# Antibody replacements against a bacterial STAS domain-containing protein

Target, a bacterial STAS domain-containing protein: MPDLEMNGNLIQFKGELNEELVKDLKDLILAKQDFPEEVILDLTELEGIGVMGIQTILAVRENLMKHKSGLKLKMKEEMEPMLAWMGLNWLKEESSA

Starting Fv, with heavy chain (HC) and light chain (LC) each numbered sequentially: VH: QVQLVESGGGVVQPGRSLRLSCAASGFTFSSYNMHWVRQAPGKGLEWVAIINDINSYGYYADSVKGRFTISRDNSKNTLHLQMNSLRAEDTAIYYCARHQQDESGFQFQVGMDVWGQGTTVTVSS VL: QSVLTQPPSVSEAPRQRVTISCSGSSSNIGRMSVNWYQQFPGKAPKLLIYYNNKRASGVSDRFSGSKSGTSASLAISGLQSEDEAYYYCAAVDYKTAEYVFGGGTKLTVL

Folding the sequences together gives this model.
């Protein structure tokens, strides 16, 4: 089963971004009353991302924006072209000092 | 039978436009990322653009960015390439190609497993 | 110039083995999977190898791919006259997100 953890502004999970993980992520977001200015979704340990996974990420961002919060993605460099091909490079977590 | 058939090529003057079409059959077109790839006379293959199957966003090679637009109509199983401001260096055979899915259905880091026979675009005065 | 570098031509006698090299960089072959295509004159390309070393459906086991560092190789054993064609390597470059091809290698079977 995929694991989902939140520490501060970081949400981490493993496995595939499937229907069960989508529901767990939505439930986690709906249970929180406040969010940091920016939430980071750590995808570096995901085994794969499909159509459902990408659509879920976009839905999560939409909900966070309703709470005046943003979403950024942390992913392996070799996965980043998937964001580019969808016009979503702006979601990528920037390297900062 | 899985098949891709391009059309719309021709001879045009520099600065003019052409619209290419690619008809797909024998597979679930809406589930696949699609590409345009071109080949200038006597030259190698050059990737032009990809359109994804999730939100139909197009991504382009630098050489055509701002001039070409890739699009799809999933209800008609067709892929298109609108080519504006054509230049002599755009002269090529244009292929449409299907992005492969792996055993898990992922379309990342795999190749293009189905190709059309191409349509020829010639840009000359 | 091609992003990926291939020799313009290679040749070898029938029934022998030939390799076709493909040289790239850390942003493409170094981190991304290599695909190989075969193209006969006047025909569309055909996928031979994907994920560095997996053969596409219907491709003979005489074709094999490998990768080391920022370079890749296509090997063809038991050469036949029907193998005479152009061969292209390809990969995604993760920095540009472009799909990039090598310049192509013409294989001649002597």
């Amino acid at each position: 089963m995929p694991d989902l953890e939140m520490n501060g502004n970081l949400i981490q999970f493993k496995g595939e971004l499937n229907e069960e993980l989508v529901k767990d992520l939505k439930d986690l977001i709906l249970a929180k009353q406040d969010f940091p200015e920016e939430v980071i979704l750590d995808l570096t340990e995901l085994e794969g991302i499909g159509v459902m996974g990408i659509q879920t990420i976009l839905a999560v961002r939409e909900n966070l924006m309703k709470h005046k919060s943003g979403l950024k993605l942390k992913m392996k460099e070799e996965m980043e072209p998937m964001l580019a091909w969808m016009g979503l490079n702006w979601l990528k977590e920037e390297s900062s000092a | 039978q899985v098949q891709l058939v391009e059309s719309g090529g021709g001879v045009v003057q520099p600065g003019r436009s052409l619209r290419l079409s690619c008809a797909a059959s024998g597979f679930t077109f809406s589930s696949y990322n699609m590409h345009w790839v071109r080949q200038a006379p006597g030259k190698g293959l050059e990737w032009v653009a990809i359109i994804n199957d999730i939100n139909s966003y197009g991504y382009y090679a630098d050489s055509v960015k701002g001039r070409f637009t890739i699009s799809r109509d999933n209800s008609k199983n067709t892929l298109h390439l609108q080519m504006n401001s054509l230049r002599a260096e755009d002269t090529a055979i244009y292929y449409c190609a299907r992005h492969q899915q792996d055993e898990s259905g992922f379309q990342f880091q795999v190749g293009m497993d189905v190709w059309g026979q191409g349509t020829t675009v010639t840009v000359s005065s | 110039q091609s992003v990926l570098t291939q020799p313009p031509s290679v040749s070898e006698a029938p029934r022998q083995r030939v390799t076709i090299s493909c040289s790239g960089s850390s942003s493409n072959i170094g981190r991304m999977s290599v695909n190989w295509y075969q193209q006969f004159p006047g025909k569309a390309p055909k996928l031979l190898i994907y994920y560095n070393n997996k053969r596409a459906s219907g491709v003979s086991d005489r074709f094999s791919g490998s990768k080391s560092g920022t370079s890749a190789s296509l090997a063809i054993s038991g050469l036949q006259s029907e193998d005479e064609a152009y061969y292209y390597c390809a990969a995604v470059d993760y920095k540009t997100a472009e799909y990039v091809f090598g310049g192509g290698t013409k294989l001649t079977v002597l």

Nothing here is measured in a lab: structures and outcomes alike are computed predictions.

## Design 1: HC Y to N at position 59; LC M to N at 32, A to L at 97

Problem: Each design modifies the reference, the best so far, initially the starting Fv. Are these replacements bad news for binding?

Solution: Yes, very bad news in the prediction, so the reference stands. In it, HC Y59 lies against target A84 and W85, LC M32 against E78, and LC A97 against P81, with a backbone hydrogen bond to W85. The variant has no reliable pose, so lost packing or crowding by leucine is only an inference.

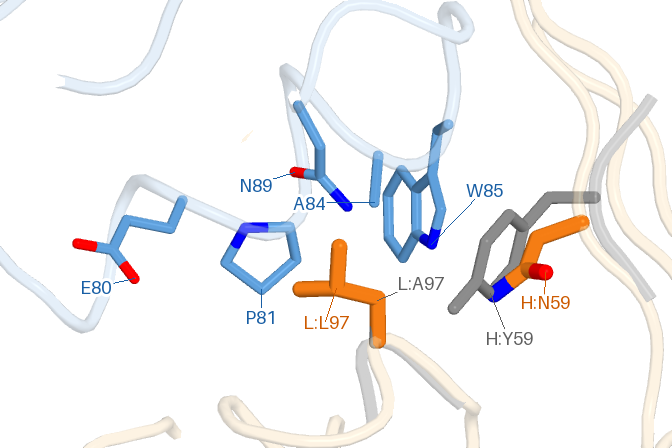
LC position 97 (A to L) and HC 59 (Y to N) overlaid on the reference pose near target P81, A84 and W85, with old side chains gray, new orange and target residues blue. These views use one predicted model apiece and draw its polar contacts as dashes; only those that persist from model to model count as bonds in the text.

## Design 2: HC N to S at position 52, Y to F at 57, Y to I at 59

Problem: Is this combination likely to harm binding?

Solution: Yes, likely very harmful, and it is dropped. In CDR-H2, N52 hydrogen-bonds to the target's W85 backbone, while Y57 covers M86 and G87. No dependable pose emerges; serine may be too short for that bond.

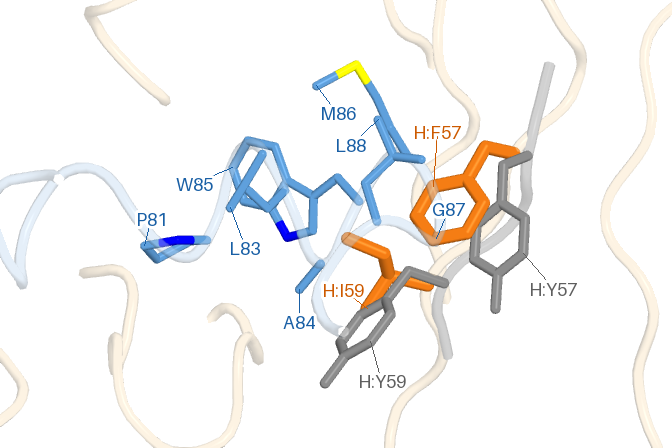
HC positions 57 (Y to F) and 59 (Y to I) overlaid near target A84 through G87.

## Design 3: HC I to L at position 50, N to K at 55, Y to N at 57

Problem: True or false: these replacements would boost affinity.

Solution: False; predicted affinity falls sharply, and the reference remains. HC I50 touches target W85, and HC N55 hydrogen-bonds to the M86 backbone. The variant's placement is uncertain, but long, charged lysine seems a poor substitute for a short amide.

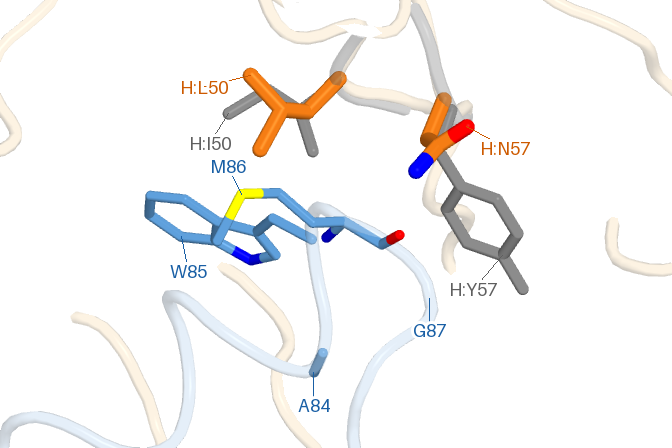
HC positions 57 (Y to N) and 50 (I to L) overlaid near target W85, M86 and G87.

## Design 4: HC Y to F at position 59; LC R to L at 31, V to I at 92

Problem: Does this set leave affinity intact?

Solution: No, modelled affinity drops steeply, and the set is discarded. LC R31 forms salt bridges with target E77 and E78, which leucine cannot make. LC V92 rests on target P81 and W85. Without a trustworthy pose, lost charge pairing is just one plausible cause.

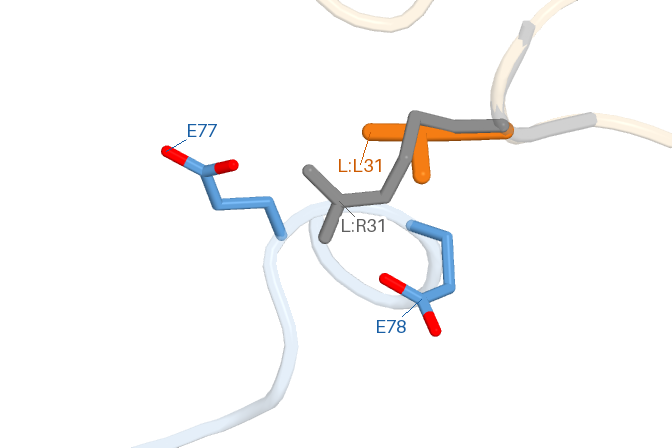
LC position 31 (R to L) overlaid near target E77 and E78.

## Design 5: HC N to F at position 52, I to L at 54

Problem: Say we engineer in this pair. Gain, loss or no real change in binding?

Solution: A large predicted loss, so neither is kept. Phenylalanine cannot supply HC N52's side-chain hydrogen bond, and leucine reshapes HC I54's contact with target V51, I54 and M86. The new contacts are unresolved.

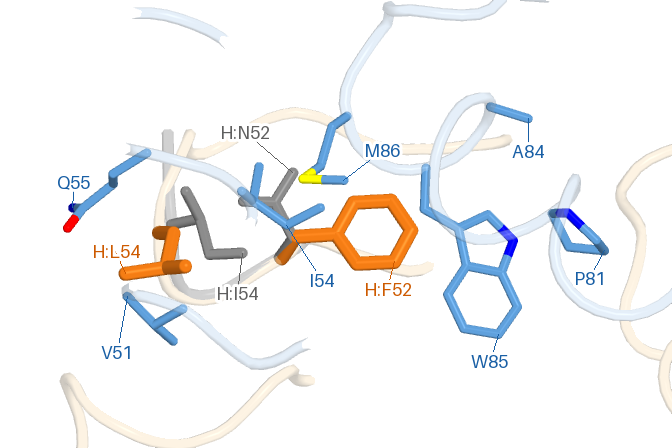
HC positions 52 (N to F) and 54 (I to L) overlaid near target V51, I54, W85 and M86.

## Design 6: HC N to K at position 55, Y to E at 59; LC A to Y at 97

Problem: Would these replacements make the binder better?

Solution: Probably not; it looks far worse, with no settled pose, and the reference holds. Glutamate puts charge where HC Y59 meets nonpolar target A84 and W85, tyrosine may crowd target P81, and HC N55's amide is gone.

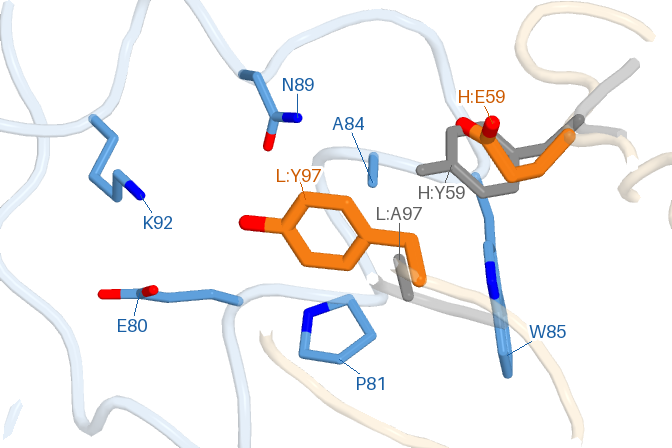
LC position 97 (A to Y) and HC 59 (Y to E) overlaid near target P81, A84 and W85.

## Design 7: HC Y to G at position 57; LC Y to R at 94

Problem: Is this pair bad news for binding?

Solution: Yes, predicted binding suffers greatly, and the pair is dropped. LC Y94 hydrogen-bonds to target E77 and lies along E78 and P81. Arginine could suit those acids, but no convincing pose forms; losing two contacting rings may outweigh any attraction.

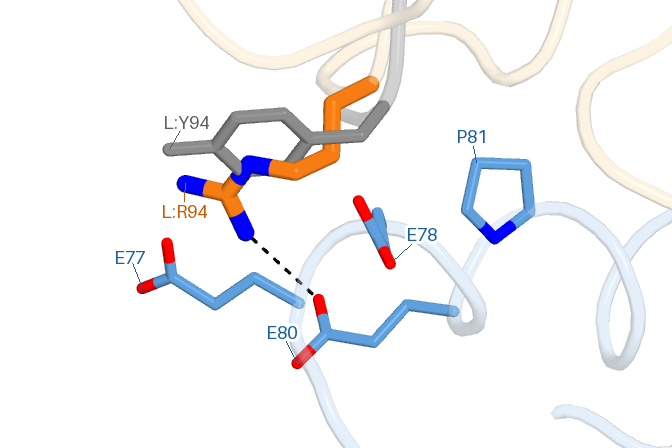
LC position 94 (Y to R) beside target E77, E78 and P81.

## Design 8: HC N to Q at position 52, F to L at 108

Problem: Are these replacements likely to harm binding?

Solution: Yes, likely severely, so the reference stays. HC F108 in CDR-H3 spans target E78, M79, P81, M82 and W85. Leucine may underfill that space, and glutamine may overshoot HC N52's hydrogen bond, though the pose is too uncertain to tell.

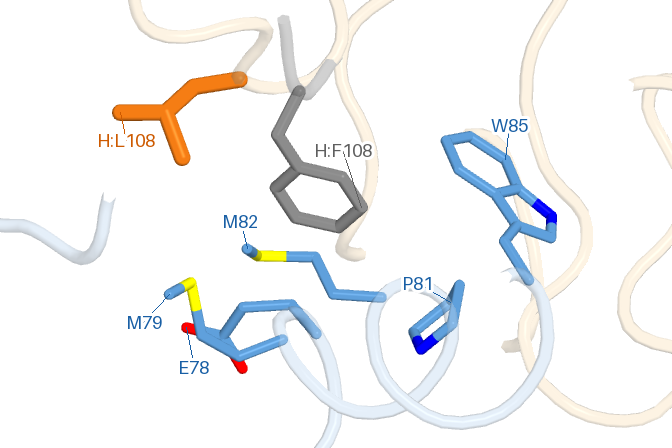
HC position 108 (F to L) overlaid near target M79, P81, M82 and W85.

## Design 9: HC I to M at position 54, Y to R at 57, F to R at 106

Problem: True or false: this trio would raise affinity.

Solution: False; computed affinity goes down, and nothing carries forward. Arginines replace rings lying on target M86 and G87 (HC Y57) and G50 (HC F106). Charge may suit these uncharged surfaces poorly, but no reliable pose confirms it.

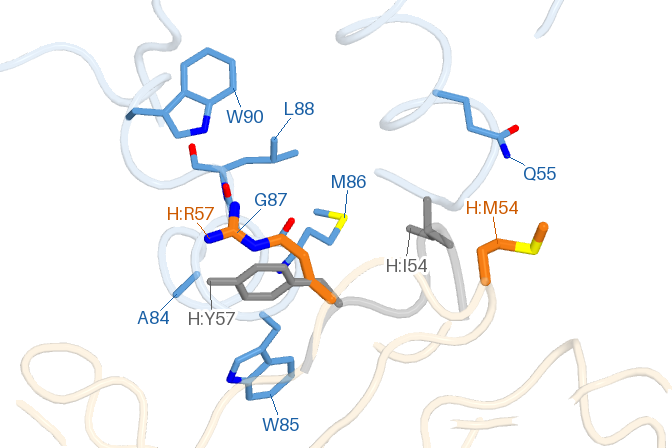
HC positions 57 (Y to R) and 54 (I to M) overlaid near target Q55, M86 and G87.

## Design 10: HC I to V at position 54, F to Y at 106

Problem: Does affinity survive this pair intact?

Solution: No, predicted affinity plunges, and the reference stands. Valine shortens the side chain facing target V51, I54 and M86, while tyrosine adds a hydroxyl near target G50. With the pose unresolved, contacts cannot explain so large an effect.

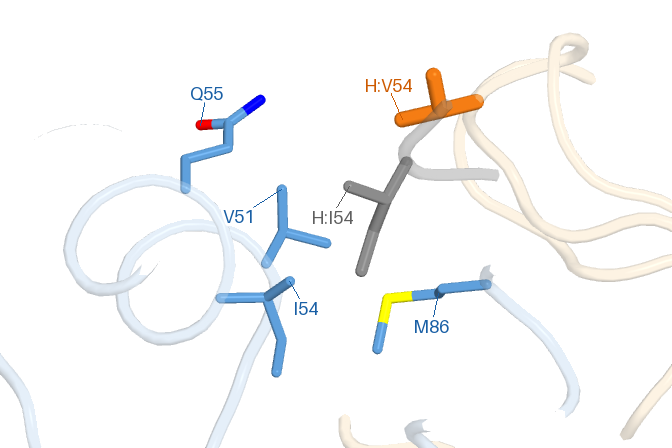
HC position 54 (I to V) overlaid near target V51, I54 and M86.

## Design 11: HC Q to I at position 107; LC Y to L at 99

Problem: Say we introduce both. Gain, loss or no real change?

Solution: A predicted gain, and this becomes the reference. HC Q107 only grazes target W85, whereas isoleucine packs against it, plausibly a better match for the indole ring. LC position 99 makes no stable target contact either way, yet could act indirectly. HC F106 trades target G50 for M79, while HC N52 loses contact with M86 and HC F108 with E78.

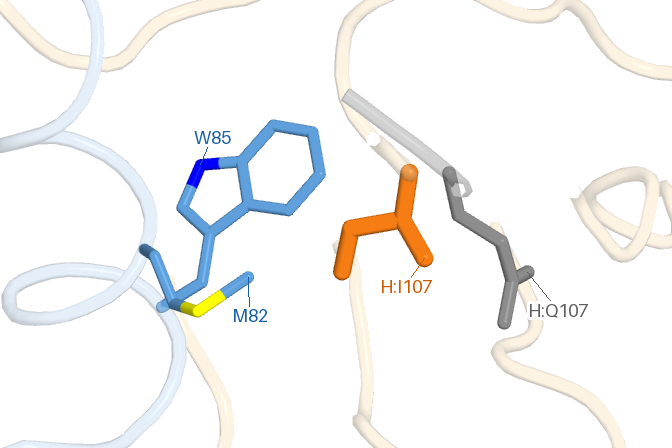
HC position 107 (Q to I) beside target M82 and W85.

## Design 12: HC I to V at position 50, I to T at 54, Y to F at 57

Problem: Would this set improve the binder?

Solution: Probably not; it looks far worse and is set aside. No credible pose results. Smaller side chains may loosen packing on target W85 and V51, with threonine also bringing polarity to a hydrophobic patch.

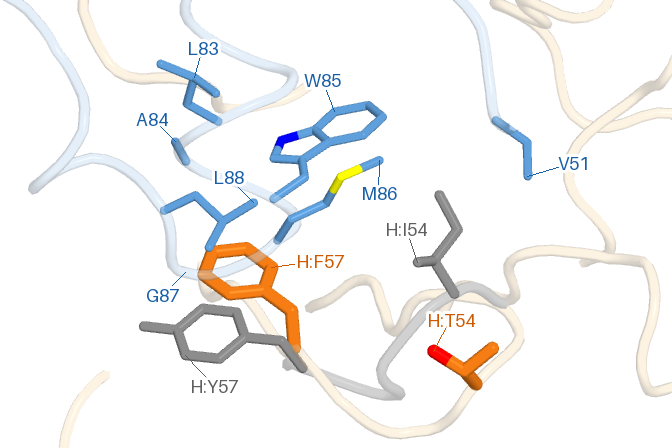
HC positions 57 (Y to F) and 54 (I to T) overlaid near target V51, M86 and G87.

## Design 13: HC D to L at position 53, G to T at 105, V to Y at 110

Problem: Are these replacements bad news for binding?

Solution: No, good news in the prediction, and all three join the reference. HC positions 53 and 110 previously lack steady contacts; now L53 meets target V51 and Y110 meets W85. HC G105 merely brushes the target, whereas T105 rests on target M52 and bonds with it backbone to backbone.

The pose shifts: HC D102 hydrogen-bonds to the target's V51 backbone, HC N52 regains M86 and HC I54 reaches Q55, while HC F106 leaves M79 and HC F108 leaves P81. Broader nonpolar coverage probably helps, but no single replacement can take the credit.

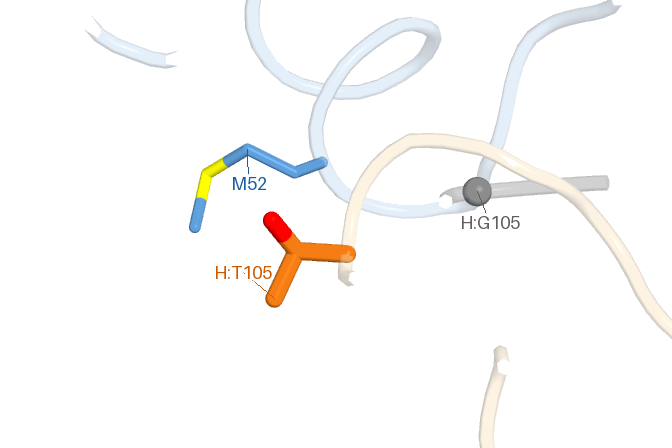
HC position 105 (G to T) beside target M52, with the old binder overlaid on the new pose.

## Design 14: HC Y to W at position 57, Y to K at 59; LC M to R at 32

Problem: Is this combination likely to be harmful?

Solution: Yes, likely very harmful, so it is dropped. HC W57 reaches target W90 but leaves M86, and HC K59 scarcely contacts A84 and W85. LC R32 adds a hydrogen bond to the target's E78 backbone, but those from HC D102 and LC Y94 disappear. The losses apparently dominate.

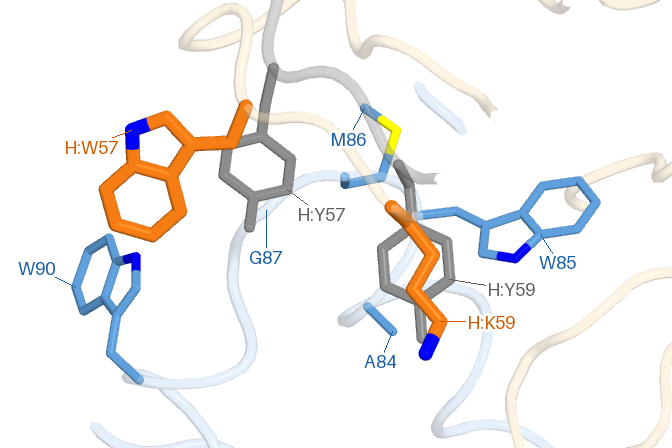
HC positions 57 (Y to W) and 59 (Y to K) beside target W85, M86, G87 and W90.

## Design 15: HC L to F at position 53, F to Y at 106, Y to V at 110

Problem: True or false: these replacements would boost affinity.

Solution: False; predicted affinity declines, and the reference holds. HC F106 now nestles among target L17, N18, E19, V22 and M52, with a backbone bond to G50; tyrosine only skims E47, G48 and I49. HC V110 loses W85. HC F53 keeps V51, but HC F108 exchanges V51 for M79. Reduced CDR-H3 packing is the likely cost.

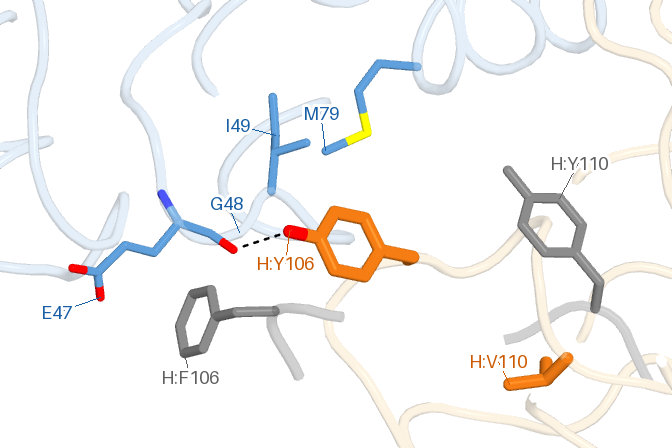
HC positions 106 (F to Y) and 110 (Y to V) with target E47, G48, I49 and M79, the old binder overlaid on the new pose.

## Design 16: HC D to E at position 102, T to Y at 105; LC Y to W at 51

Problem: Does this set leave affinity intact?

Solution: Yes, predicted affinity is about level, so the reference is retained. HC E102 preserves the bond to target V51 and adds packing on G50 and V51. HC Y105 keeps touching M52 but loses the backbone bond, so the effects may cancel. LC position 51 still has no lasting target contact.

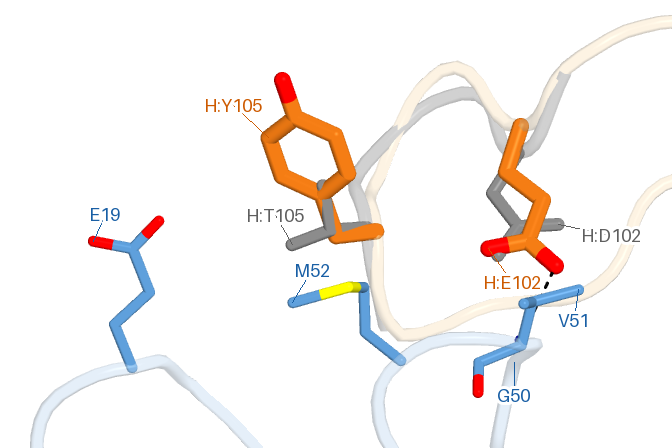
HC positions 105 (T to Y) and 102 (D to E) beside target G50, V51 and M52.

## Design 17: HC E to D at position 103, T to Y at 105; LC A to S at 97

Problem: Say we build these in. Gain, loss or no real change?

Solution: No real change is predicted, and the reference stays. LC S97, small like alanine, keeps both contacts with target P81 and W85. HC position 103 remains uninvolved. HC Y105 again touches M52 without the backbone bond, and HC H99 loses W85, at little apparent net cost.

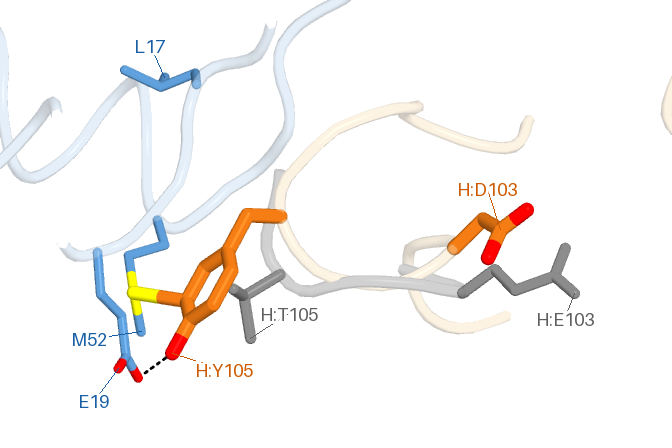
HC positions 105 (T to Y) and 103 (E to D) with target L17, E19 and M52.

## What the predictions favor

Design 13, which includes Design 11's replacements, is the best overall. Its predicted binding is far better than the start's, with moderate confidence in the interface.

Final sequence: VH: QVQLVESGGGVVQPGRSLRLSCAASGFTFSSYNMHWVRQAPGKGLEWVAIINLINSYGYYADSVKGRFTISRDNSKNTLHLQMNSLRAEDTAIYYCARHQQDESTFIFQYGMDVWGQGTTVTVSS VL: QSVLTQPPSVSEAPRQRVTISCSGSSSNIGRMSVNWYQQFPGKAPKLLIYYNNKRASGVSDRFSGSKSGTSASLAISGLQSEDEAYYYCAAVDYKTAELVFGGGTKLTVL

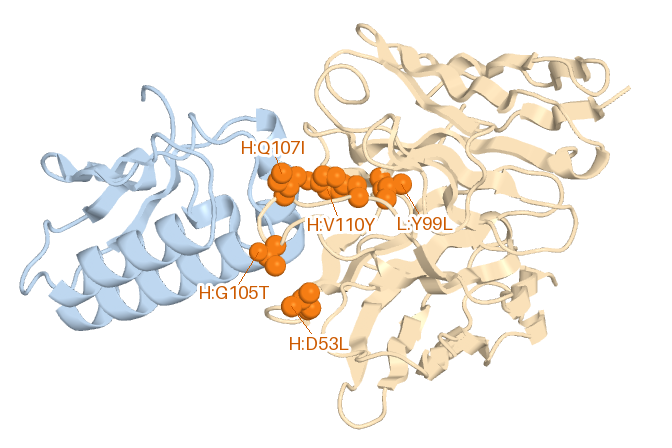
The final complex, with target pale blue, binder pale orange and side chains that differ from the start as orange spheres.

The predictions favor surrounding target W85 with nonpolar and aromatic side chains: HC I50, Y59, F108 and Y110, and LC V92. Short amides at HC 52 and 55 bond to the target's W85 and M86 backbone, while HC Y57 covers M86 and G87.

Target V51 suits hydrophobic partners at HC 53 and 54, plus an acid at HC 102 for its backbone. Target M52 accepts T or Y at HC 105, and the neighboring patch favors F at HC 106. Target E77 and E78 pair with positive LC R31, with LC Y94 also bonding to E77. Near target P81, LC 97 appears to need a small residue.

Avoid bulk at LC 97, charge in place of contacting rings, and even conservative changes at HC 50, 52, 54, 57 and 59. Because replacements come in groups, these preferences are inferences. Both predicted gains preserve the established contact residues and add packing from positions that previously contribute little.